# Side-chain preferences of an antibody Fv against a Treponema MazG domain

A tyrosine sits on one helix of the target site, with an isoleucine beside it and an acidic residue a turn away on either side. It belongs to the NTP pyrophosphohydrolase MazG putative catalytic core domain-containing protein from Treponema, paired here with variants of an antibody Fv. All structures and binding effects below are computed predictions, and experiments might show something different.

Target sequence: MSETTDWETKKFNELFDDEIRVLTRRRENSKDCSIEDLQGTLDALYILEGNNIDGRSKVHEIALSASIAAYEKFIEDWKNEK

Starting design: VH: QVQLQESGPGLVKPSETLSLTCTVSGFSVSSRDSHWVRQAPGKGLEWLGVIYSDGNTLYNTPFTSRLTISVDTSKNQFSLKLSSVTAADTAVYYCARRDSKPLLHWGQGTLVTVSS VL: EIVLTQSPDFQSVTPKEKVTITCRASQSIWFKLHWYQQKPDQSPKLLIKHVSIQQSGIPSRFSGSGSGTDFTLTINSLEAEDAATYYCQQIRSGRLTFGQGTKLEIK

Predicted complex (target, then binder):
């Protein structure tokens, strides 16, 4: 997929990658970081997604989608480590 | 292992209330949002509504006056009540839940027929 | 209020062919678009999430693309086991909606 022609996809990918980096640092630097803690945050993001709040900007909608996707991927990858 | 199982009467008379229960195993019913989806015979999937982990509900627009979704944490169940049913409400009813994904865990479905 | 329209409603396909299913949203849904597969007498199964992210355990021949209002599920080199009905699904407005479905049958 070309990233040079679609600003929404580029923004989503940037925010997704940023979130993965933040989660990676949090896991490396906090002995109390757990899958359960990250799932709790993801559940709060799902609640925010379900709130029918008109007025979120396009960037906010993209950011919410990217954060949800990043938490989902990070948790799944962590669960699959053997 | 997460499992969901729908239960309830398979036959409901017109104008009465359709009542179904979903029993959740593998994690707490309160830890994730819980959804009901239905499928009329030969038709597509229709989302009915959700109850979130904080207890708030959201219903699909056509059902806002007839639908109630609730949770019973002591039994690890969530439930659907659909009032004033007609033959158009005949469908397979699924319960479904997220885990760190969009609707990943689905029950096997239960057919409810609305007939006099 | 957000309507998802799939195309085609039905397609008879030959194994090894490339199959493309489209989903068009009546409003922008950003990246909140997911794809499900449903085989006869089974519950739906998540295939692709957030437009293009493949669910764990799904064959690599399934891929998704698109943004905004126009989305595509692609099956590259169809297999007989892929005969099923496929649904797109969105969650932007807080209410989930499904497309009407695309049924694939094997010739």
């Amino acid at each position: 997929m070309s990233e040079t022609t679609d600003w929404e996809t580029k923004k989503f990918n940037e925010l997704f990658d940023d979130e993965i980096r933040v989660l990676t640092r949090r896991r490396e630097n906090s002995k109390d970081c757990s899958i359960e803690d990250l799932q709790g945050t993801l559940d709060a993001l799902y609640i925010l997604e379900g709130n029918n709040i008109d007025g979120r900007s396009k960037v906010h909608e993209i950011a919410l989608s990217a954060s949800i996707a990043a938490y989902e991927k990070f948790i799944e990858d962590w669960k699959n480590e053997k | 292992q997460v499992q969901l199982q729908e239960s309830g009467p398979g036959l409901v008379k017109p104008s009465e209330t359709l009542s179904l229960t979903c029993t959740v195993s593998g994690f707490s019913v309160s830890s994730r949002d819980s959804h009901w989806v239905r499928q009329a015979p030969g038709k597509g999937l229709e989302w009915l509504g959700v109850i979130y982990s904080d207890g708030n509900t959201l219903y699909n627009t056509p059902f806002t006056s007839r639908l109630t979704i609730s949770v019973d944490t002591s039994k690890n169940q969530f439930s659907l009540k659909l009032s004033s049913v007609t033959a158009a409400d005949t469908a397979v009813y699924y319960c479904a839940r997220r885990d760190s994904k969009p609707l990943l865990h689905w029950g096997q479905g239960t057919l409810v027929t609305v007939s006099s | 209020e957000i309507v998802l329209t799939q195309s085609p409603d039905f397609q008879s396909v030959t194994p090894k062919e490339k199959v493309t299913i489209t989903c068009r949203a009546s409003q922008s849904i950003w990246f909140k678009l997911h794809w499900y597969q449903q085989k006869p007498d089974q519950s739906p199964k998540l295939l692709i999430k957030h437009v293009s992210i493949q669910q764990s355990g799904i064959p690599s021949r399934f891929s998704g693309s698109g943004s905004g209002t126009d989305f595509t599920l692609t099956i590259n080199s169809l297999e007989a086991e892929d005969a099923a009905t496929y649904y797109c699904q969105q969650i932007r407005s807080g209410r989930l909606t499904f497309g009407q479905g695309t049924k694939l049958e094997i010739k």

HC and LC denote the binder's heavy and light chains, numbered sequentially and not by an antibody scheme. Each mutant is compared with the parent sequence, the best design up to that point.

In the starting model, the HC lies along the target helix carrying Asp43, Tyr46, Ile47 and Glu49. The LC meets the target around Glu8 and Phe12 and from Lys58 to Glu72.

## The HC loops around target Tyr46 and Ile47

HC D54M/P102H is predicted to be deleterious. In the parent sequence, HC Asp54 of CDR-H2 rests against target Ile47, while HC Pro102 of CDR-H3 only grazes target Glu72. Methionine would seem a reasonable partner for isoleucine, but the mutant cannot be placed reliably on the target, and neither change can be blamed alone.

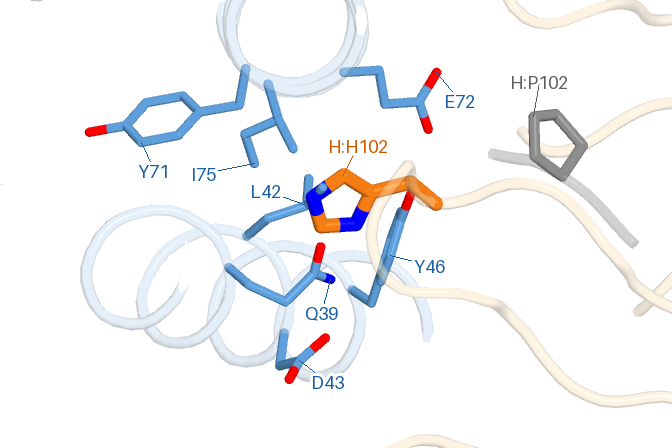
HC P102H is overlaid on the parent pose near target Tyr46 and Glu72, with the old side chain gray, the new one orange and target residues blue. The close-ups each come from a single predicted structure, whose polar contacts are dashed; a bond that most other predictions lack is treated as absent in the text.

HC Y52P/S100V with LC K32I also gives a predicted loss. HC Tyr52 originally covers target Ile47 and Gly50, and HC Ser100 lies loosely near target Tyr46. In CDR-L1, LC Lys32 forms a salt bridge to target Glu49 and a hydrogen bond to target Ser65. No dependable pose emerges, although removing both an aromatic surface and a paired charge is plausibly costly.

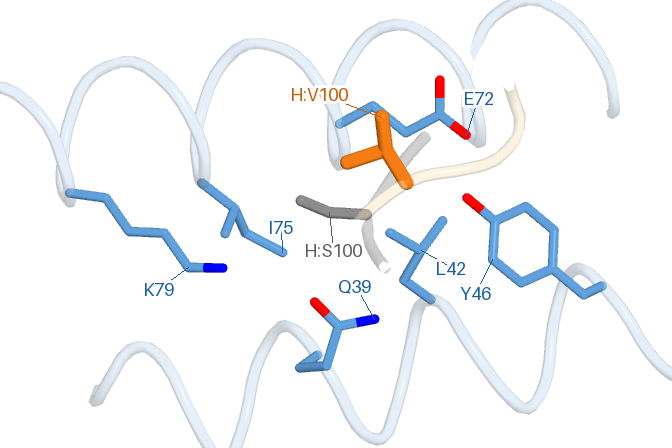
HC S100V is shown among target Gln39, Leu42, Tyr46 and Glu72.

The HC S53F/R98E mutant is predicted to bind worse. HC Ser53 has only marginal contact with target Ile47, whereas HC Arg98 of CDR-H3 lies against target Tyr46 and pairs with Glu49. A glutamate here could repel that carboxylate, but the new geometry is uncertain and the added phenylalanine may also contribute.

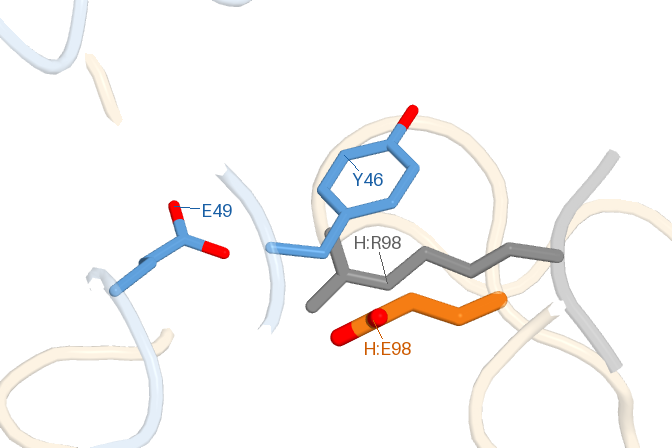
HC R98E is superimposed on the parent pose beside target Tyr46 and Glu49.

## CDR-L3 and CDR-L1

LC R95H is predicted to be neutral. Neither arginine nor histidine holds a steady target contact from this CDR-L3 position, which may explain the tolerance. Elsewhere, HC Arg32 loses its packing against target Asp43 and HC Lys101 its backbone hydrogen bond to target Tyr46, at no evident cost. The change is not kept.

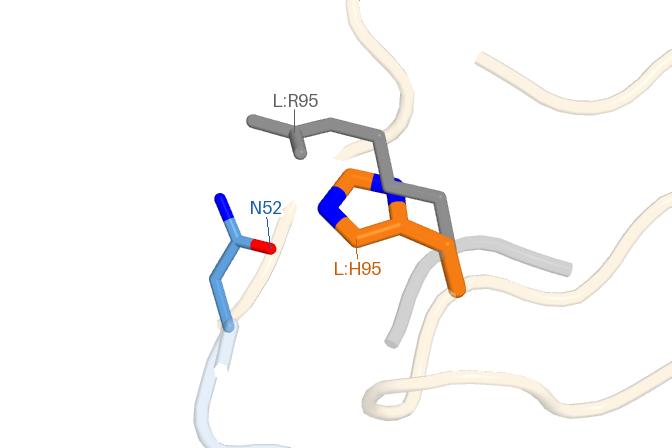
LC R95H is shown near target Asn52.

LC W30Y leaves predicted binding about the same. The CDR-L1 tryptophan spans target Glu8, Lys58, Glu61 and Ile62, of which the smaller tyrosine retains Lys58 and Glu61. An aromatic ring against these long side chains appears sufficient in this setting, though the parent sequence keeps tryptophan.

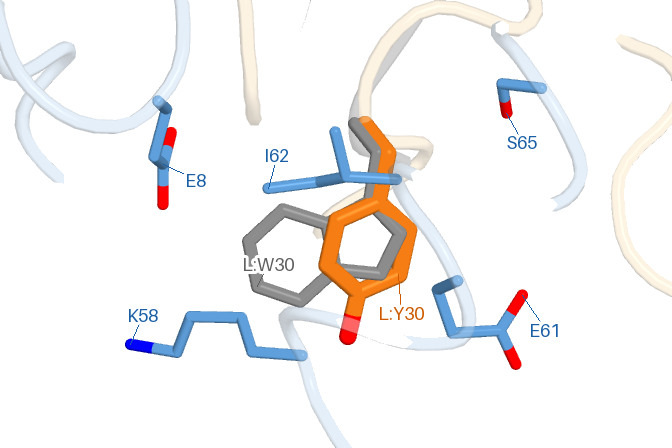
LC W30Y is shown with target Glu8, Lys58, Glu61 and Ile62.

## CDR-H1, CDR-H2 and accompanying LC contacts

With HC S53A/D54S, the modelled interface deteriorates. Both original residues adjoin target Ile47, the aspartate more closely. The changes remove a hydroxyl and a negative charge from CDR-H2, but without a trustworthy pose their structural effect is unknown.

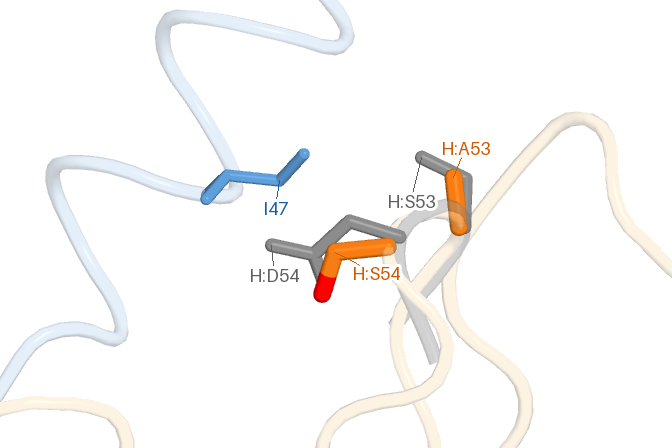
HC S53A/D54S is laid onto the parent pose next to target Ile47.

HC R32H/P102N with LC S93N is predicted to diminish binding. HC Arg32 of CDR-H1 lies against target Gln39 and forms a salt bridge with Asp43, while HC Pro102 and LC Ser93 merely brush target Glu72 and Asn52, respectively. The shorter, mostly uncharged histidine would probably not sustain that bridge, although the mutant's placement is unresolved.

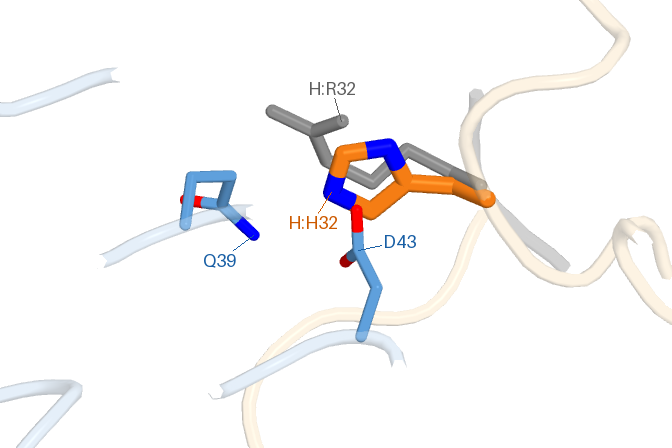
HC R32H is overlaid on the parent pose with target Gln39 and Asp43.

Pairing HC D54S with LC F31Y brings a predicted loss. Besides altering the HC contact with target Ile47, it adds a hydroxyl to a CDR-L1 ring that sits against target Glu8, Thr9 and Phe12. Burying an unpaired hydroxyl is generally unfavorable, but the complex is too uncertain to show whether that happens here.

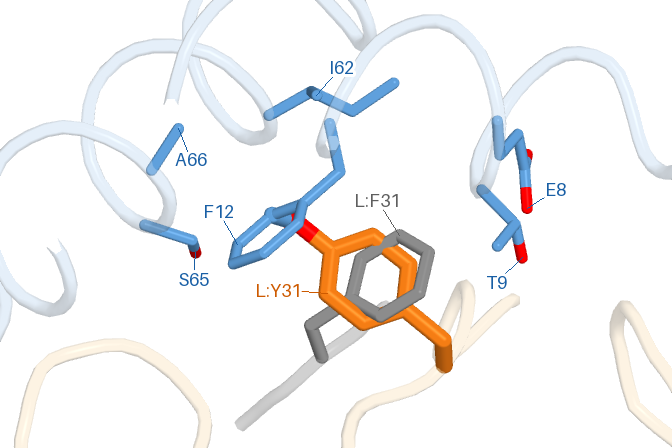
LC F31Y is shown among target Glu8, Thr9, Phe12 and Ile62.

HC R32K/D54N is predicted to be deleterious. Both changes are conservative: lysine keeps the charge that pairs with target Asp43, and asparagine keeps roughly the shape that meets target Ile47. Even so, no reliable binding mode results, suggesting that the guanidinium group, the carboxylate or both matter.

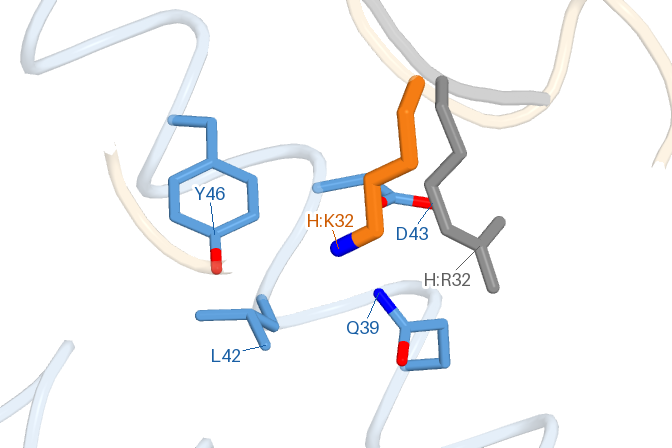
HC R32K is superimposed on the parent pose near target Gln39, Asp43 and Tyr46.

The mutant combining HC Y52F/S53M with LC K49H is predicted to bind worse. It removes the hydroxyl from the ring over target Ile47 and Gly50, enlarges the neighbouring serine, and replaces the framework lysine that pairs with target Glu72. Its orientation on the target is unclear, and the three effects cannot be separated.

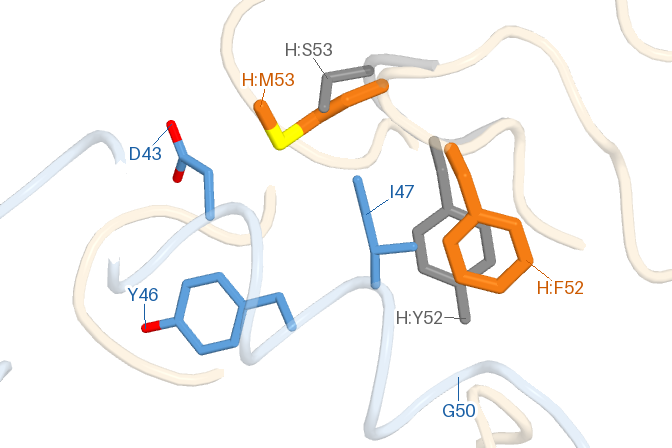
HC Y52F/S53M is laid onto the parent pose beside target Tyr46, Ile47 and Gly50.

HC D54Y alone is predicted to diminish binding. A large ring replaces the aspartate against target Ile47, and the model finds no convincing arrangement. Every mutant lacking HC Asp54 fares worse, but only this one isolates the position. The aspartate has no salt bridge to the target, so its contacts do not explain the apparent preference. The starting design remains the parent sequence.

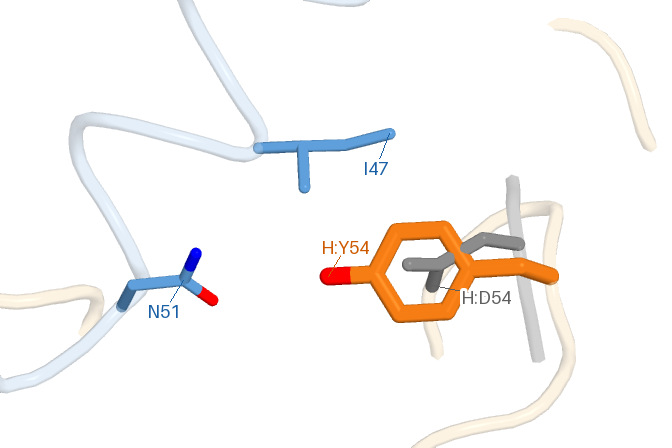
HC D54Y is overlaid on the parent pose near target Ile47 and Asn51.

## CDR-H3 and the surrounding loops

HC K101S produces a large predicted gain and is carried forward. The lysine forms a salt bridge with target Glu76 and a backbone hydrogen bond to target Tyr46, and serine keeps only the latter. LC Ser56 now rests against target Glu76 and makes a backbone hydrogen bond to it, while LC Trp30 gains one to target Ser65.

The salt bridge from LC Lys49 to target Glu72 disappears, as does the packing of HC Arg32 against target Asp43. One interpretation is that the shorter side chain lets the LC settle more favorably, outweighing the lost charge pairs.

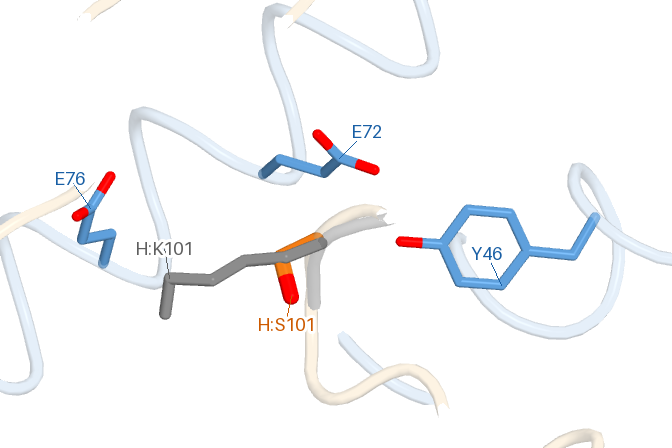
HC K101S is shown with target Tyr46, Glu72 and Glu76.

HC S31M/S100N is predicted to be beneficial and becomes the parent sequence. HC Asn100 preserves the hydrogen bond that serine now makes to target Gln39 and adds packing against Leu42. In CDR-H1, HC Met31 has no stable contact, whereas serine skims target Asp43. The contacts of HC Arg32 with target Gln39, HC Tyr52 with target Ile47 and HC Asp99 with target Lys79 are lost. The new packing may help, but neither change is tested alone.

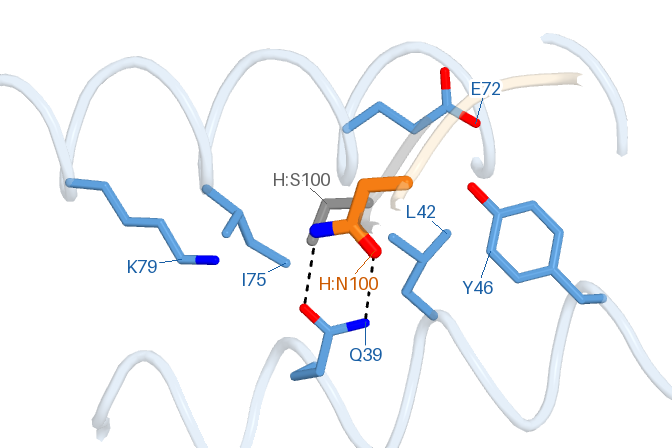
HC S100N is shown among target Gln39, Leu42 and Tyr46.

With HC N100G/P102S, the modelled interface deteriorates, and the parent sequence stands. Glycine gives up the asparagine's contacts with target Gln39 and Leu42 and only grazes Tyr46 and Glu72. HC position 102 has no steady partner before or after.

The pose also shifts. HC Ser101 gains a hydrogen bond to target Glu72 as LC His50 loses its own, LC Phe31 trades target Thr9 for Phe16 and Ala69, and LC Trp30 leaves target Glu61. In this background, the new contacts apparently fail to compensate.

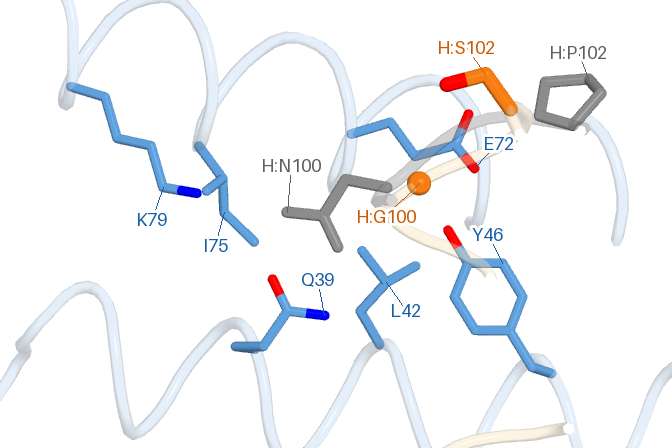
HC N100G/P102S is shown near target Gln39, Leu42, Tyr46 and Glu72.

HC M31S with LC I91T is predicted to boost binding, and both changes are retained. The restored HC Ser31 again skims target Asp43, while LC position 91 in CDR-L3 stays at the edge of target Glu49. The new interactions lie elsewhere: LC Arg92 pairs with target Glu8, and LC Lys32 hydrogen-bonds to the backbone of target Ser65. A smaller, polar threonine may suit the acidic surroundings, though its effect is not separable from the reversion.

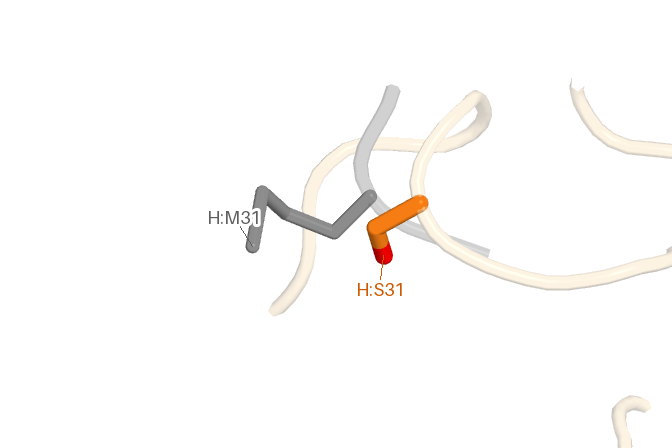
HC M31S is shown with no target residue close enough to be drawn.

The HC N56G/N100G/P102S mutant is predicted to bind better and is adopted. Glycine at CDR-H2 position 56 forfeits a hydrogen bond to target Asn51. HC Gly100 exchanges the contacts with target Gln39 and Leu42 for a backbone hydrogen bond to Tyr46, and HC position 102 remains unengaged. HC Tyr52 gains packing against target Tyr46 and Ile47, and HC Arg32 against target Gln39. Meanwhile, HC Arg98 loses its salt bridge to target Glu49, and LC Trp30 its contacts with target Glu8.

The same CDR-H3 pair thus accompanies both a predicted loss and a predicted gain. HC N56G might let CDR-H2 seat differently, but the intervening HC M31S and LC I91T could equally account for the reversal.

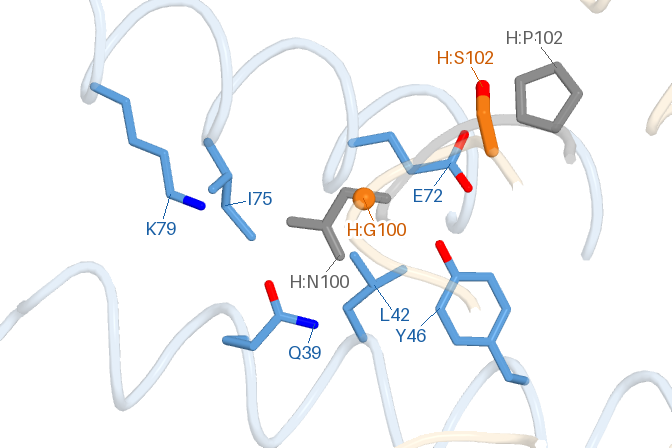
HC N100G/P102S is shown with target Gln39, Leu42, Tyr46 and Glu72.

## The interface as a whole

The best design overall differs from the start by HC N56G/S100G/K101S/P102S and LC I91T. It is predicted to bind far better, and its interface is modelled with confidence.

Final design: VH: QVQLQESGPGLVKPSETLSLTCTVSGFSVSSRDSHWVRQAPGKGLEWLGVIYSDGGTLYNTPFTSRLTISVDTSKNQFSLKLSSVTAADTAVYYCARRDGSSLLHWGQGTLVTVSS VL: EIVLTQSPDFQSVTPKEKVTITCRASQSIWFKLHWYQQKPDQSPKLLIKHVSIQQSGIPSRFSGSGSGTDFTLTINSLEAEDAATYYCQQTRSGRLTFGQGTKLEIK

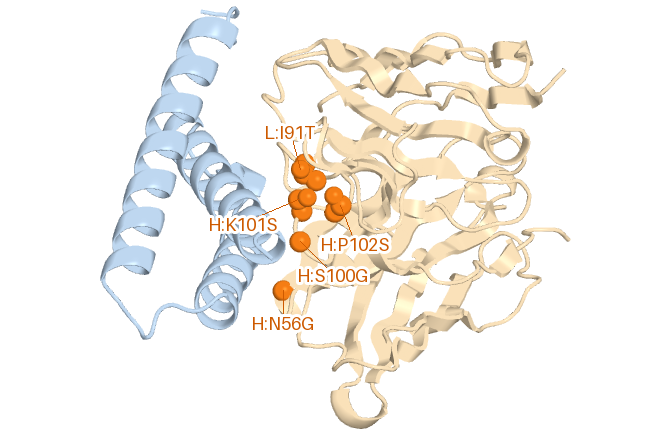
The whole final complex is shown with the target pale blue, the binder pale orange and side chains that differ from the start as orange spheres.

The predictions favor aromatic side chains over the target's nonpolar patches. HC Tyr52 covers target Tyr46, Ile47 and Gly50, with HC Arg98 also against Tyr46 and HC Leu58 against Ile53. LC Trp30 and Phe31 gather around target Phe12, although tyrosine is tolerated at LC position 30 in the starting background.

Around these patches, the acidic surface is matched by basic and hydrogen-bonding groups. HC Arg32 pairs with target Asp43, and LC Lys49, Arg92 and Arg95 pair with target Glu76, Glu8 and Asp54, respectively, though LC Arg92 also lies near the like charge of target Lys58. LC Lys32 bonds to the backbone of target Ser65, and LC His50 to target Glu72.

In CDR-H3, the predictions favor small residues, most clearly serine over lysine at HC position 101, even at the price of a salt bridge. HC Gly100 and Ser102 are favored only in a suitable background. The predictions argue against replacing HC Asp54, particularly with tyrosine. On the weaker evidence of combined changes, they also discourage disturbing HC Arg32, Tyr52 and Arg98 or LC Phe31, Lys32 and Lys49.